# A Helical Minibinder on the Surface of Carbonic Anhydrase

The target is carbonic anhydrase, possibly one domain of it.

Target sequence: MILKEILAANKLFVSEYKDLIKKVSSKPKKQVAIFTCMDTRLVEFLEPALGIRRGDAKIIKNAGNTIRDGCTDVIRSLAAAVYLMGVKEILVIGHLDCGMATVEEGVLITRMREAGVPEEELQNMNILAWIGSFNDTEENIRHAVETIRRSPLIPREVPVHGLLFCPDNGEIRVVVNGYAPNTEG

Starting binder sequence: MTKDEKEFEKAKKLAEKMIKRLLKKKAPNESIIGFLKIIYDNFAYDAEDEELIDELGQFIDELLRKYGVIQ

A model of the two together, with the target as the first chain:
Amino acid sequence: MILKEILAANKLFVSEYKDLIKKVSSKPKKQVAIFTCMDTRLVEFLEPALGIRRGDAKIIKNAGNTIRDGCTDVIRSLAAAVYLMGVKEILVIGHLDCGMATVEEGVLITRMREAGVPEEELQNMNILAWIGSFNDTEENIRHAVETIRRSPLIPREVPVHGLLFCPDNGEIRVVVNGYAPNTEG
Amino acid sequence: MTKDEKEFEKAKKLAEKMIKRLLKKKAPNESIIGFLKIIYDNFAYDAEDEELIDELGQFIDELLRKYGVIQ
């Protein structure tokens, strides 16, 4: 049972950490906020690939690093990072082989129904839009960057960059250079 | 010695003491790796000398290999 395993690991951690205690500021040392995917392959792999250590950055994650129409939670978290925690730059980091790029609508609906989701709920939603699925990883990154840039709640002087990460080998490619003028619009 | 050099030597001694203690307690390899990473991160947080940060990382990797915690 995962809770029992977690509590046991925590007991060992606390007993040994007392000799290692380090006060770390909640303000990110590199003054950056990263919005990225919750994909398990990024945990403890993306950070070293970027040279990011404990205390360096704010990290915000959701399924597919997607900002859906009408959803404010990502913007709210980024605004808090900028206004309250001294963040000066924002990175949107998507990745190759993202599960949100291959969502099968029928499979998702079937599994939700089998789990007891009421049929009325299933009939009243656009489920692919709701889950935030996308067909093109780079366009999803561009869309998130543009959504952040257009928000009146994010200062215009804050650069917003878009990066594509390879979970297999750790390579990064720039999709949007946030220092470049936005000529599209 | 510079401040970073003094802290580097302290970090190496702490890593050696920690890995021996955790092995004696039969801690899982994942836990040993995690605590040595904390030693590295604590040093890197204040350190200005990037070469020493890299050197501590190499020392810790070699230490983990020496004791068979990683391959």
């Amino acid at each position: 049972m995962i809770l029992k395993e977690i509590l046991a690991a925590n007991k060992l951690f606390v007993s040994e950490y007392k000799d290692l205690i380090k006060k770390v500021s909640s303000k990110p040392k590199k003054q950056v906020a990263i919005f990225t995917c919750m994909d398990t392959r990024l945990v403890e792999f993306l950070e070293p690939a970027l040279g990011i250590r404990r205390g360096d950055a704010k990290i915000i994650k959701n399924a597919g690093n997607t900002i859906r129409d009408g959803c404010t939670d990502v913007i709210r978290s980024l605004a808090a990072a900028v206004y309250l925690m001294g963040v000066k730059e924002i990175l949107v980091i998507g990745h190759l082989d993202c599960g949100m790029a291959t969502v099968e609508e029928g499979v998702l609906i079937t599994r939700m129904r089998e789990a007891g989701v009421p049929e009325e709920e299933l009939q009243n939603m656009n489920i692919l839009a709701w889950i935030g699925s996308f067909n093109d990883t780079e366009e999803n990154i561009r869309h998130a960057v543009e959504t952040i840039r257009r928000s009146p709640l994010i200062p215009r002087e804050v650069p917003v960059h878009g990066l594509l990460f390879c979970p297999d080998n750790g390579e990064i490619r720039v999709v949007v250079n946030g220092y470049a003028p936005n000529t599209e619009g | 010695m510079t401040k970073d050099e003094k802290e580097f030597e302290k970090a190496k001694k702490l890593a050696e003491k920690m890995i021996k203690r955790l092995l004696k307690k039969k801690a899982p390899n994942e836990s040993i790796i995690g605590f040595l990473k904390i030693i590295y991160d604590n040093f890197a947080y204040d350190a200005e000398d990037e070469e020493l940060i890299d050197e501590l990382g190499q020392f810790i990797d070699e230490l983990l290999r020496k004791y068979g915690v990683i391959q």

The structures and outcomes below are all computed, not measured: they are what a structure prediction model expects, and real binding may differ.

## The far end of the second helix

The first candidate carried two mutations in the binder, Lys25 to Arg on helix 1 and Tyr45 to Trp on helix 2. Under this pair, binding to the target was predicted to be far worse than with the starting design, which therefore remained the working design. Lys25 had formed a salt bridge with the target's Glu16. Tyr45 had lain against the target's Lys22, Val24 and Lys29, with its side chain hydrogen-bonded to the backbone of Ser25 and its own backbone hydrogen-bonded to Lys29. The model could not place either new side chain reliably, so their contacts cannot be described. Arg keeps the positive charge of Lys, whereas Trp is bulkier than Tyr and lacks its hydroxyl group. The loss may therefore lie more with Trp, but the pair does not separate the two effects.

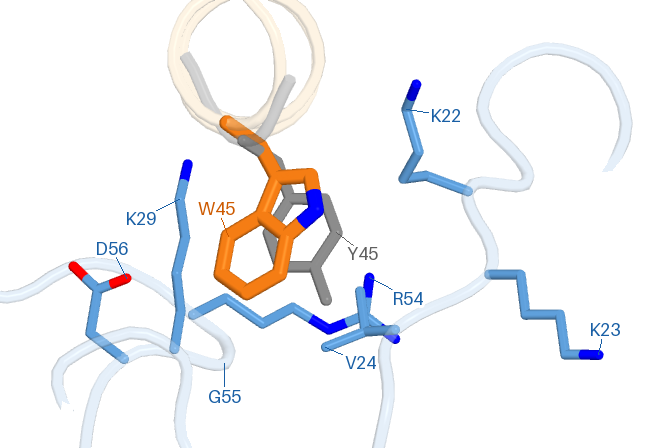
Close-up of the binder mutation Tyr45 to Trp, with the old side chain in gray, the new one in orange, and the target's Lys22, Lys23, Val24, Lys29, Arg54, Gly55 and Asp56 in blue. These views use one predicted model apiece and draw its polar contacts as dashes; the discussion ignores those that don't recur across predictions.

The next candidate changed two polar positions on the same helix, Asn42 to Arg and Asp46 to Ser. With both installed, the protein was expected to prove a far inferior binder, and the working design stayed as it was. Asn42 had used its side chain to hydrogen-bond to the backbone of the target's Leu20 while resting against the target's Lys22. Asp46 had formed a salt bridge with that same Lys22. Neither replacement settled into a dependable position in the model. A plausible reason for the loss is charge: Arg brings a positive group towards a lysine, while Ser removes the negative group that had paired with it. How much each mutation contributed remains unknown.

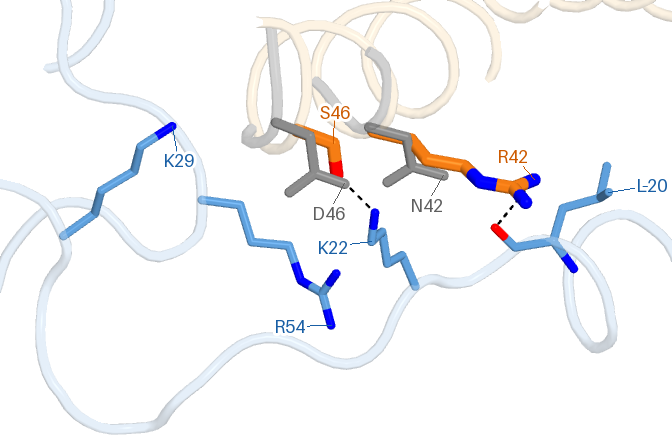
Close-up of the binder mutations Asn42 to Arg and Asp46 to Ser, with the target's Leu20, Lys22, Lys29 and Arg54.

Asn42 was then changed alone, to Glu. The predicted interface of this candidate was likely far worse than that of the working design, so the mutation was not carried forward. Here the original hydrogen bond to the backbone of the target's Leu20 and the contact with the target's Lys22 were again replaced by a side chain of uncertain placement. Glu has the charge that might be expected to suit a neighboring lysine, so charge attraction alone was evidently not enough in the model. The longer, charged side chain may simply be a poor substitute for the compact, neutral amide of Asn.

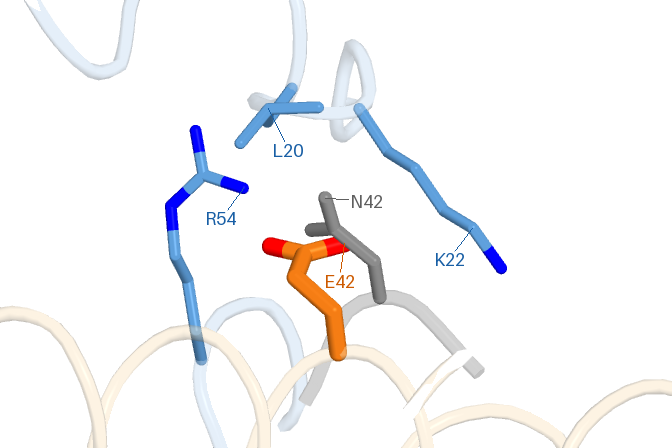
Close-up of the binder mutation Asn42 to Glu, with the target's Leu20, Lys22 and Arg54.

## The first helix and the arginine across from the second

Attention now passes to helix 1, where Met18 was changed to Lys. Under Met18 to Lys, binding to the target was predicted to be better, and the mutation became part of the working design. Met18 had touched only the target's Leu20. Lys18 kept that contact and added salt bridges with the target's Glu16 and Asp19, as well as a side-chain hydrogen bond to the backbone of Glu16. Elsewhere, the binder's Arg21 lost its salt bridge with Asp19 but kept the one with Glu16, and the binder's Phe35 gained contact with the target's Tyr17. The likely advantage is a positive charge placed beside two acidic residues, on a side chain whose carbon chain can still cover a leucine.

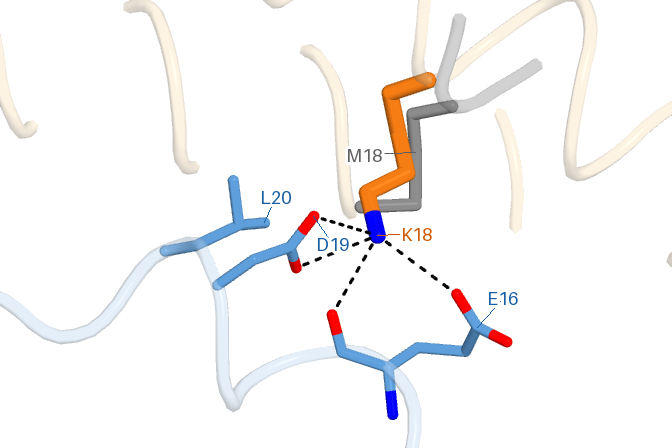
Close-up of the binder mutation Met18 to Lys, with the target's Glu16, Asp19 and Leu20.

The following candidate joined Leu14 to Gln on helix 1 with Tyr40 to Asp on helix 2. With both installed, the protein was expected to prove a superior binder, and both mutations were carried forward. Leu14 had rested on the target's Leu20, while Gln14 made only faint contact with Asp19 and Leu20. Tyr40 had lain against the target's Arg53, and Asp40 formed a salt bridge with it instead. The neighboring Asp41 of the binder also came into contact with Arg53, and the backbone of the binder's Ala44 gained a hydrogen bond to the target's Lys29. The new opposite-charge pairing at Arg53 is the more obvious source of improvement, though the candidate does not isolate it from the change at position 14.

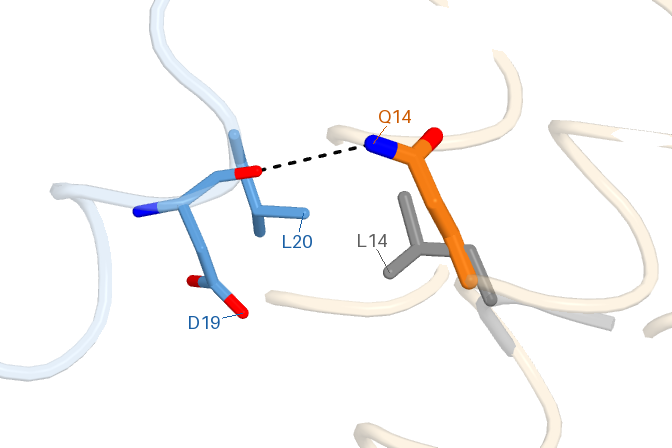
Close-up of the binder mutation Leu14 to Gln, with the target's Asp19 and Leu20.

## Return to the polar edge

Two helix 2 positions were changed next, Asp40 to Ser and Tyr45 to His. The predicted interface of this candidate was likely worse than that of the working design, which was kept. Ser40 held no lasting contact with the target, so the salt bridge to Arg53 disappeared. His45 retained contact with the target's Val24 and the backbone hydrogen bond to Lys29, but lost its contacts with Lys22 and Lys29 and the side-chain hydrogen bond to the backbone of Ser25. The backbone hydrogen bond from the binder's Ala44 to Lys29 was lost as well. Ser has no charge to offer an arginine, and His has a smaller ring than Tyr; either difference could have contributed.

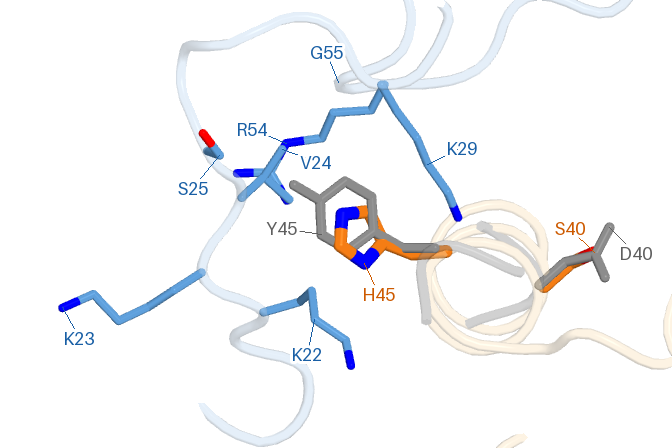
Close-up of the binder mutations Tyr45 to His and Asp40 to Ser, with the target's Lys22, Lys23, Val24, Ser25, Lys29, Arg54 and Gly55.

Lys25 to His and Asp46 to Tyr were then tried together. Under this pair, binding to the target was predicted to be worse, and neither mutation was retained. His25 made no stable contact where Lys25 had paired with the target's Glu16. Tyr46 lay against the target's Lys22 and its side chain hydrogen-bonded to the backbone of Lys23, but the salt bridge between Asp46 and Lys22 was gone. The binder's Tyr45 also lost its contact with Lys22. The new contacts apparently did not make up for the loss of two charge pairings, although the separate effects cannot be assigned.

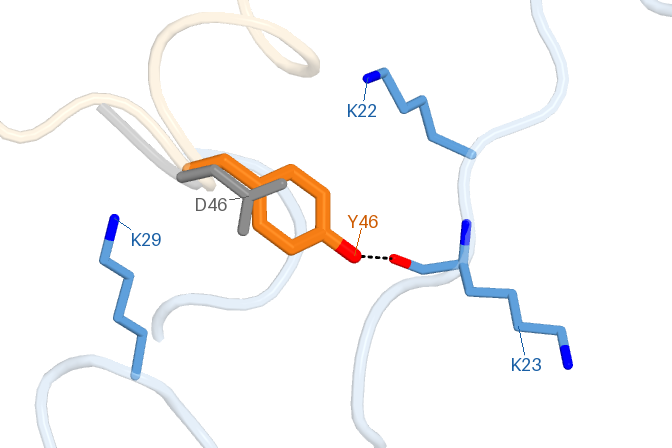
Close-up of the binder mutation Asp46 to Tyr, with the target's Lys22, Lys23 and Lys29.

## The hydrophobic patch and its charged border

In the hydrophobic part of helix 2, Phe35 was changed to Leu and Ile38 to Val. With these mutations installed, the protein was expected to prove a superior binder, and both entered the working design. Phe35 had touched the target's Phe13, Glu16, Tyr17 and Leu20; Leu35 kept only Phe13 and Glu16. Val38 preserved all of Ile38's contacts, with Phe13, Tyr17 and Leu20. The contacts became fewer, so they do not explain the gain. They show only that smaller hydrophobic side chains were compatible with this patch, without revealing which of the two helped.

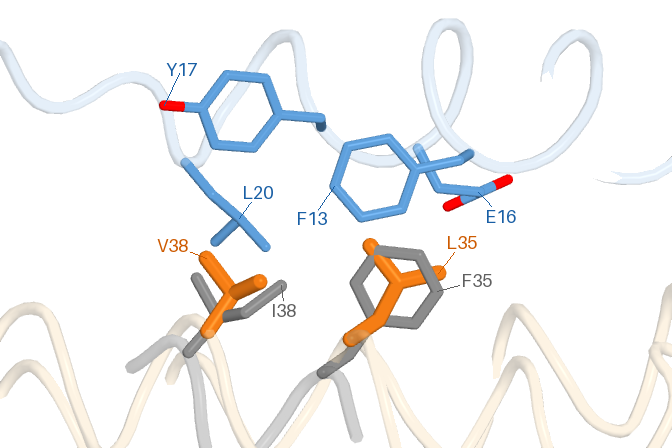
Close-up of the binder mutations Phe35 to Leu and Ile38 to Val, with the target's Phe13, Glu16, Tyr17 and Leu20.

The next candidate combined Ser31 to Ala with Asp40 to Asn, both on helix 2. Its predicted interface was likely far worse than that of the working design, and neither mutation was adopted. Position 31 made only slight contact with the target's Leu12 before and after. Asn40, by contrast, lost the salt bridge that Asp40 had made with the target's Arg53. The binder's Lys37 was no longer close to Arg53, which removed an unfavorable approach of like charges, yet the outcome was still poor. Asn is close to Asp in size but neutral, so the missing charge is a reasonable explanation, though not an isolated one.

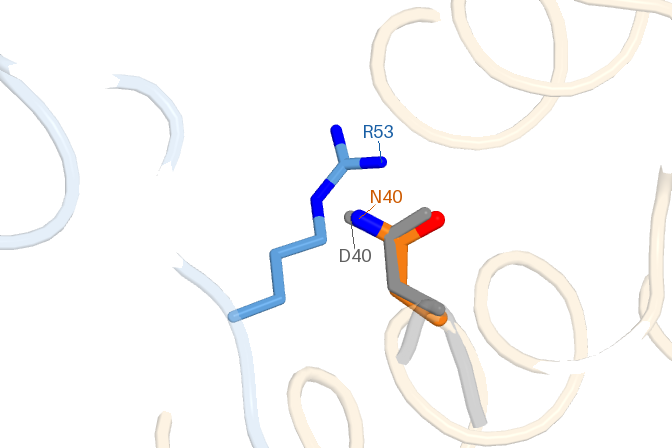
Close-up of the binder mutation Asp40 to Asn, with the target's Arg53.

Leu35 to Ala and Asp41 to Asn followed as a pair. Under these mutations, binding to the target was predicted to be far worse, and the working design was unchanged. Leu35 had covered the target's Phe13 and Glu16, while Asp41 had contacted Arg53 and formed a salt bridge with it. The model gave no trustworthy position for either replacement. Ala offers less hydrophobic surface than Leu, and Asn lacks the charge of Asp, so both could plausibly weaken the interface; their shares are unresolved.

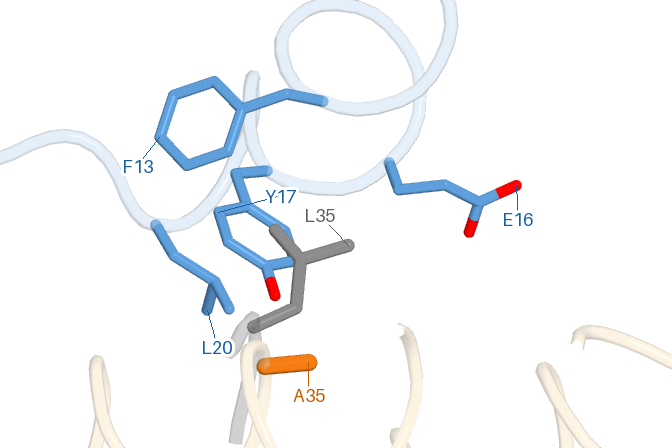
Close-up of the binder mutation Leu35 to Ala, with the target's Phe13, Glu16, Tyr17 and Leu20.

Val38 was next changed alone, to Trp. With this mutation installed, the protein was expected to prove a far inferior binder, so Val38 was kept. Val38 had nestled against the target's Phe13, Tyr17 and Leu20, whereas the placement of Trp38 was too uncertain to interpret. Both residues are hydrophobic, which points to size as the likely difficulty: Trp is much larger than either the Val or the Ile that had occupied this position.

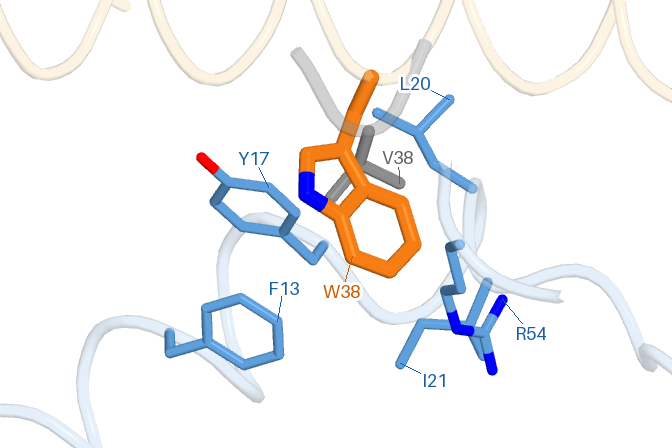
Close-up of the binder mutation Val38 to Trp, with the target's Phe13, Tyr17, Leu20, Ile21 and Arg54.

## The lysine-rich loop and the helix facing it

Two glutamines were then introduced on helix 2, Asn42 to Gln and Tyr45 to Gln. The predicted interface of this candidate was likely far worse than that of the working design, and both original residues stayed. Gln42 kept the side-chain hydrogen bond to the backbone of the target's Leu20 and the contact with Lys22, and its backbone gained a hydrogen bond to Lys22. Gln45 kept only its backbone hydrogen bond to Lys29, losing the contacts with Lys22, Val24 and Lys29 and the side-chain link to the backbone of Ser25. Farther away, the binder's Lys18 and Val38 lost contact with Leu20, Leu35 gained contact with Tyr17, and Lys37 moved away from Arg53. Loss of the aromatic ring at position 45 is the clearest local deficit, but the double change prevents a firm assignment.

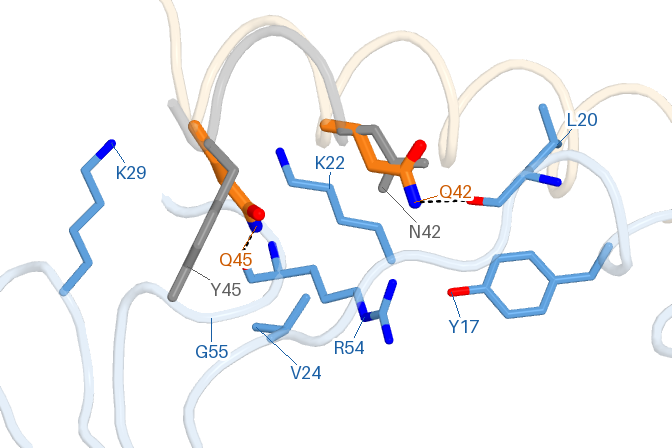
Close-up of the binder mutations Tyr45 to Gln and Asn42 to Gln, with the target's Tyr17, Leu20, Lys22, Val24, Lys29, Arg54 and Gly55.

Lys18 to Glu was paired with Tyr45 to Trp in the next candidate. Under this pair, binding to the target was predicted to be far worse, and neither mutation was carried forward. Lys18 had paired with the target's Glu16 and Asp19, and Tyr45 had held its contacts along the Lys22 to Lys29 stretch. Neither new side chain had a clear place in the model. Glu would bring negative charge towards two acidic residues, a probable source of repulsion. Trp45 had also appeared in the first unfavorable candidate, but again with a partner, so its own effect remains unisolated.

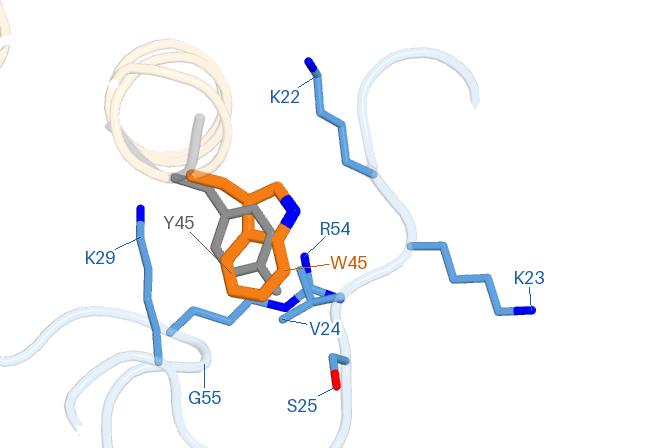
Close-up of the binder mutation Tyr45 to Trp, with the target's Lys22, Lys23, Val24, Ser25, Lys29, Arg54 and Gly55.

At position 44, Ala was changed to Gly. With Ala44 to Gly installed, the protein was expected to prove a far inferior binder, and Ala44 was retained. Ala44 had rested against the target's Arg53 and made a backbone hydrogen bond to Lys29; Gly44 only grazed those residues. The backbone of the binder's Asp40 gained a hydrogen bond to Arg53, and Lys37 was no longer near that arginine, but neither change rescued the prediction. Gly lacks a side chain and tends to loosen helices, which may account for the loss.

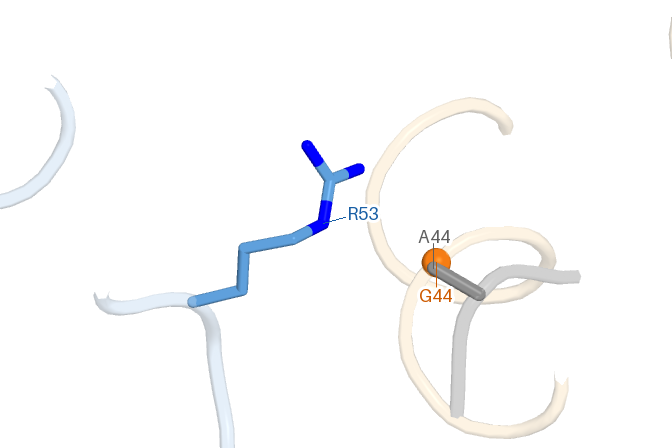
Close-up of the binder mutation Ala44 to Gly, with the target's Arg53.

The same residue was finally changed from Ala to Tyr. The predicted interface of Ala44 to Tyr was likely about equal to that of the working design, so the mutation was not adopted. Tyr44 kept contact with the target's Arg53 and added both contact and a side-chain hydrogen bond with Asp56, but the backbone hydrogen bond to Lys29 was lost. The binder's Asp40 gained a backbone hydrogen bond to Arg53. Gains and losses may roughly have balanced.

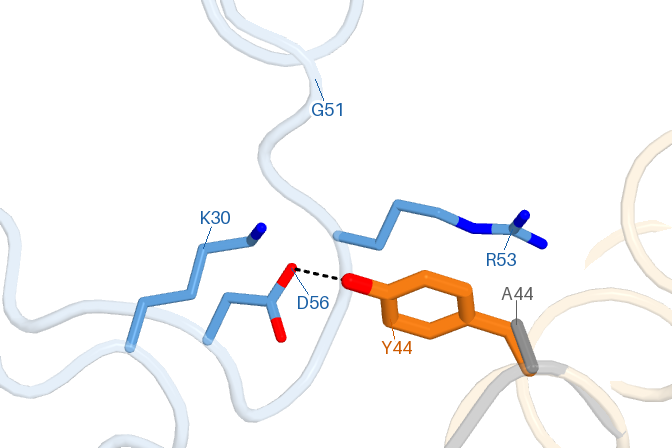
Close-up of the binder mutation Ala44 to Tyr, with the target's Lys30, Gly51, Arg53 and Asp56.

The best design overall was thus the working design carrying Leu14 to Gln, Met18 to Lys, Phe35 to Leu, Ile38 to Val and Tyr40 to Asp. It was predicted to be far better than the starting design, with a confidently modelled interface.

Final binder sequence: MTKDEKEFEKAKKQAEKKIKRLLKKKAPNESIIGLLKVIDDNFAYDAEDEELIDELGQFIDELLRKYGVIQ

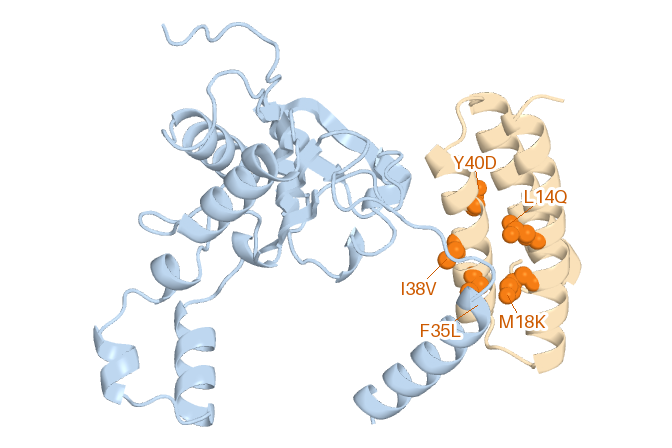
The whole final complex, with the target in pale blue, the binder in pale orange, and the side chains that differ from the start shown as orange spheres.

## What this target wants from a binder

The predictions favor a binder that matches charge around a compact hydrophobic center. On helix 1, position 18 is best served by Lys, which can reach the target's Glu16 and Asp19 while covering Leu20. Lys25 also pairs with Glu16; its replacements did poorly, but only alongside other mutations. Gln is tolerated at position 14, with no proof that it helps by itself.

In the center of helix 2, the predictions favor modest hydrophobic side chains: Leu at 35 and Val at 38, against the target's Phe13 and its neighbors. Trp at 38 is to be avoided. Ala at 35 also looks unpromising, though it was tested only with a change at 41.

Facing the target's Arg53, Asp at 40 and 41 appears to be the suitable choice, and neutral replacements are best avoided, with the caution that each was tested in a pair. Ala44 beside them tolerates Tyr but not Gly.

Towards the target's lysine-rich loop, Asn42 should be kept: Glu failed there alone, and Arg and Gln failed in combinations. Tyr45 seems valuable for its broad contacts, since Trp, His and Gln all accompanied losses, though never alone. Asp46 offers a negative charge to Lys22, and both candidates lacking it fared worse, again with other mutations present. Across this surface, the predictions favor preserving such specific polar contacts over adding bulk or charge indiscriminately.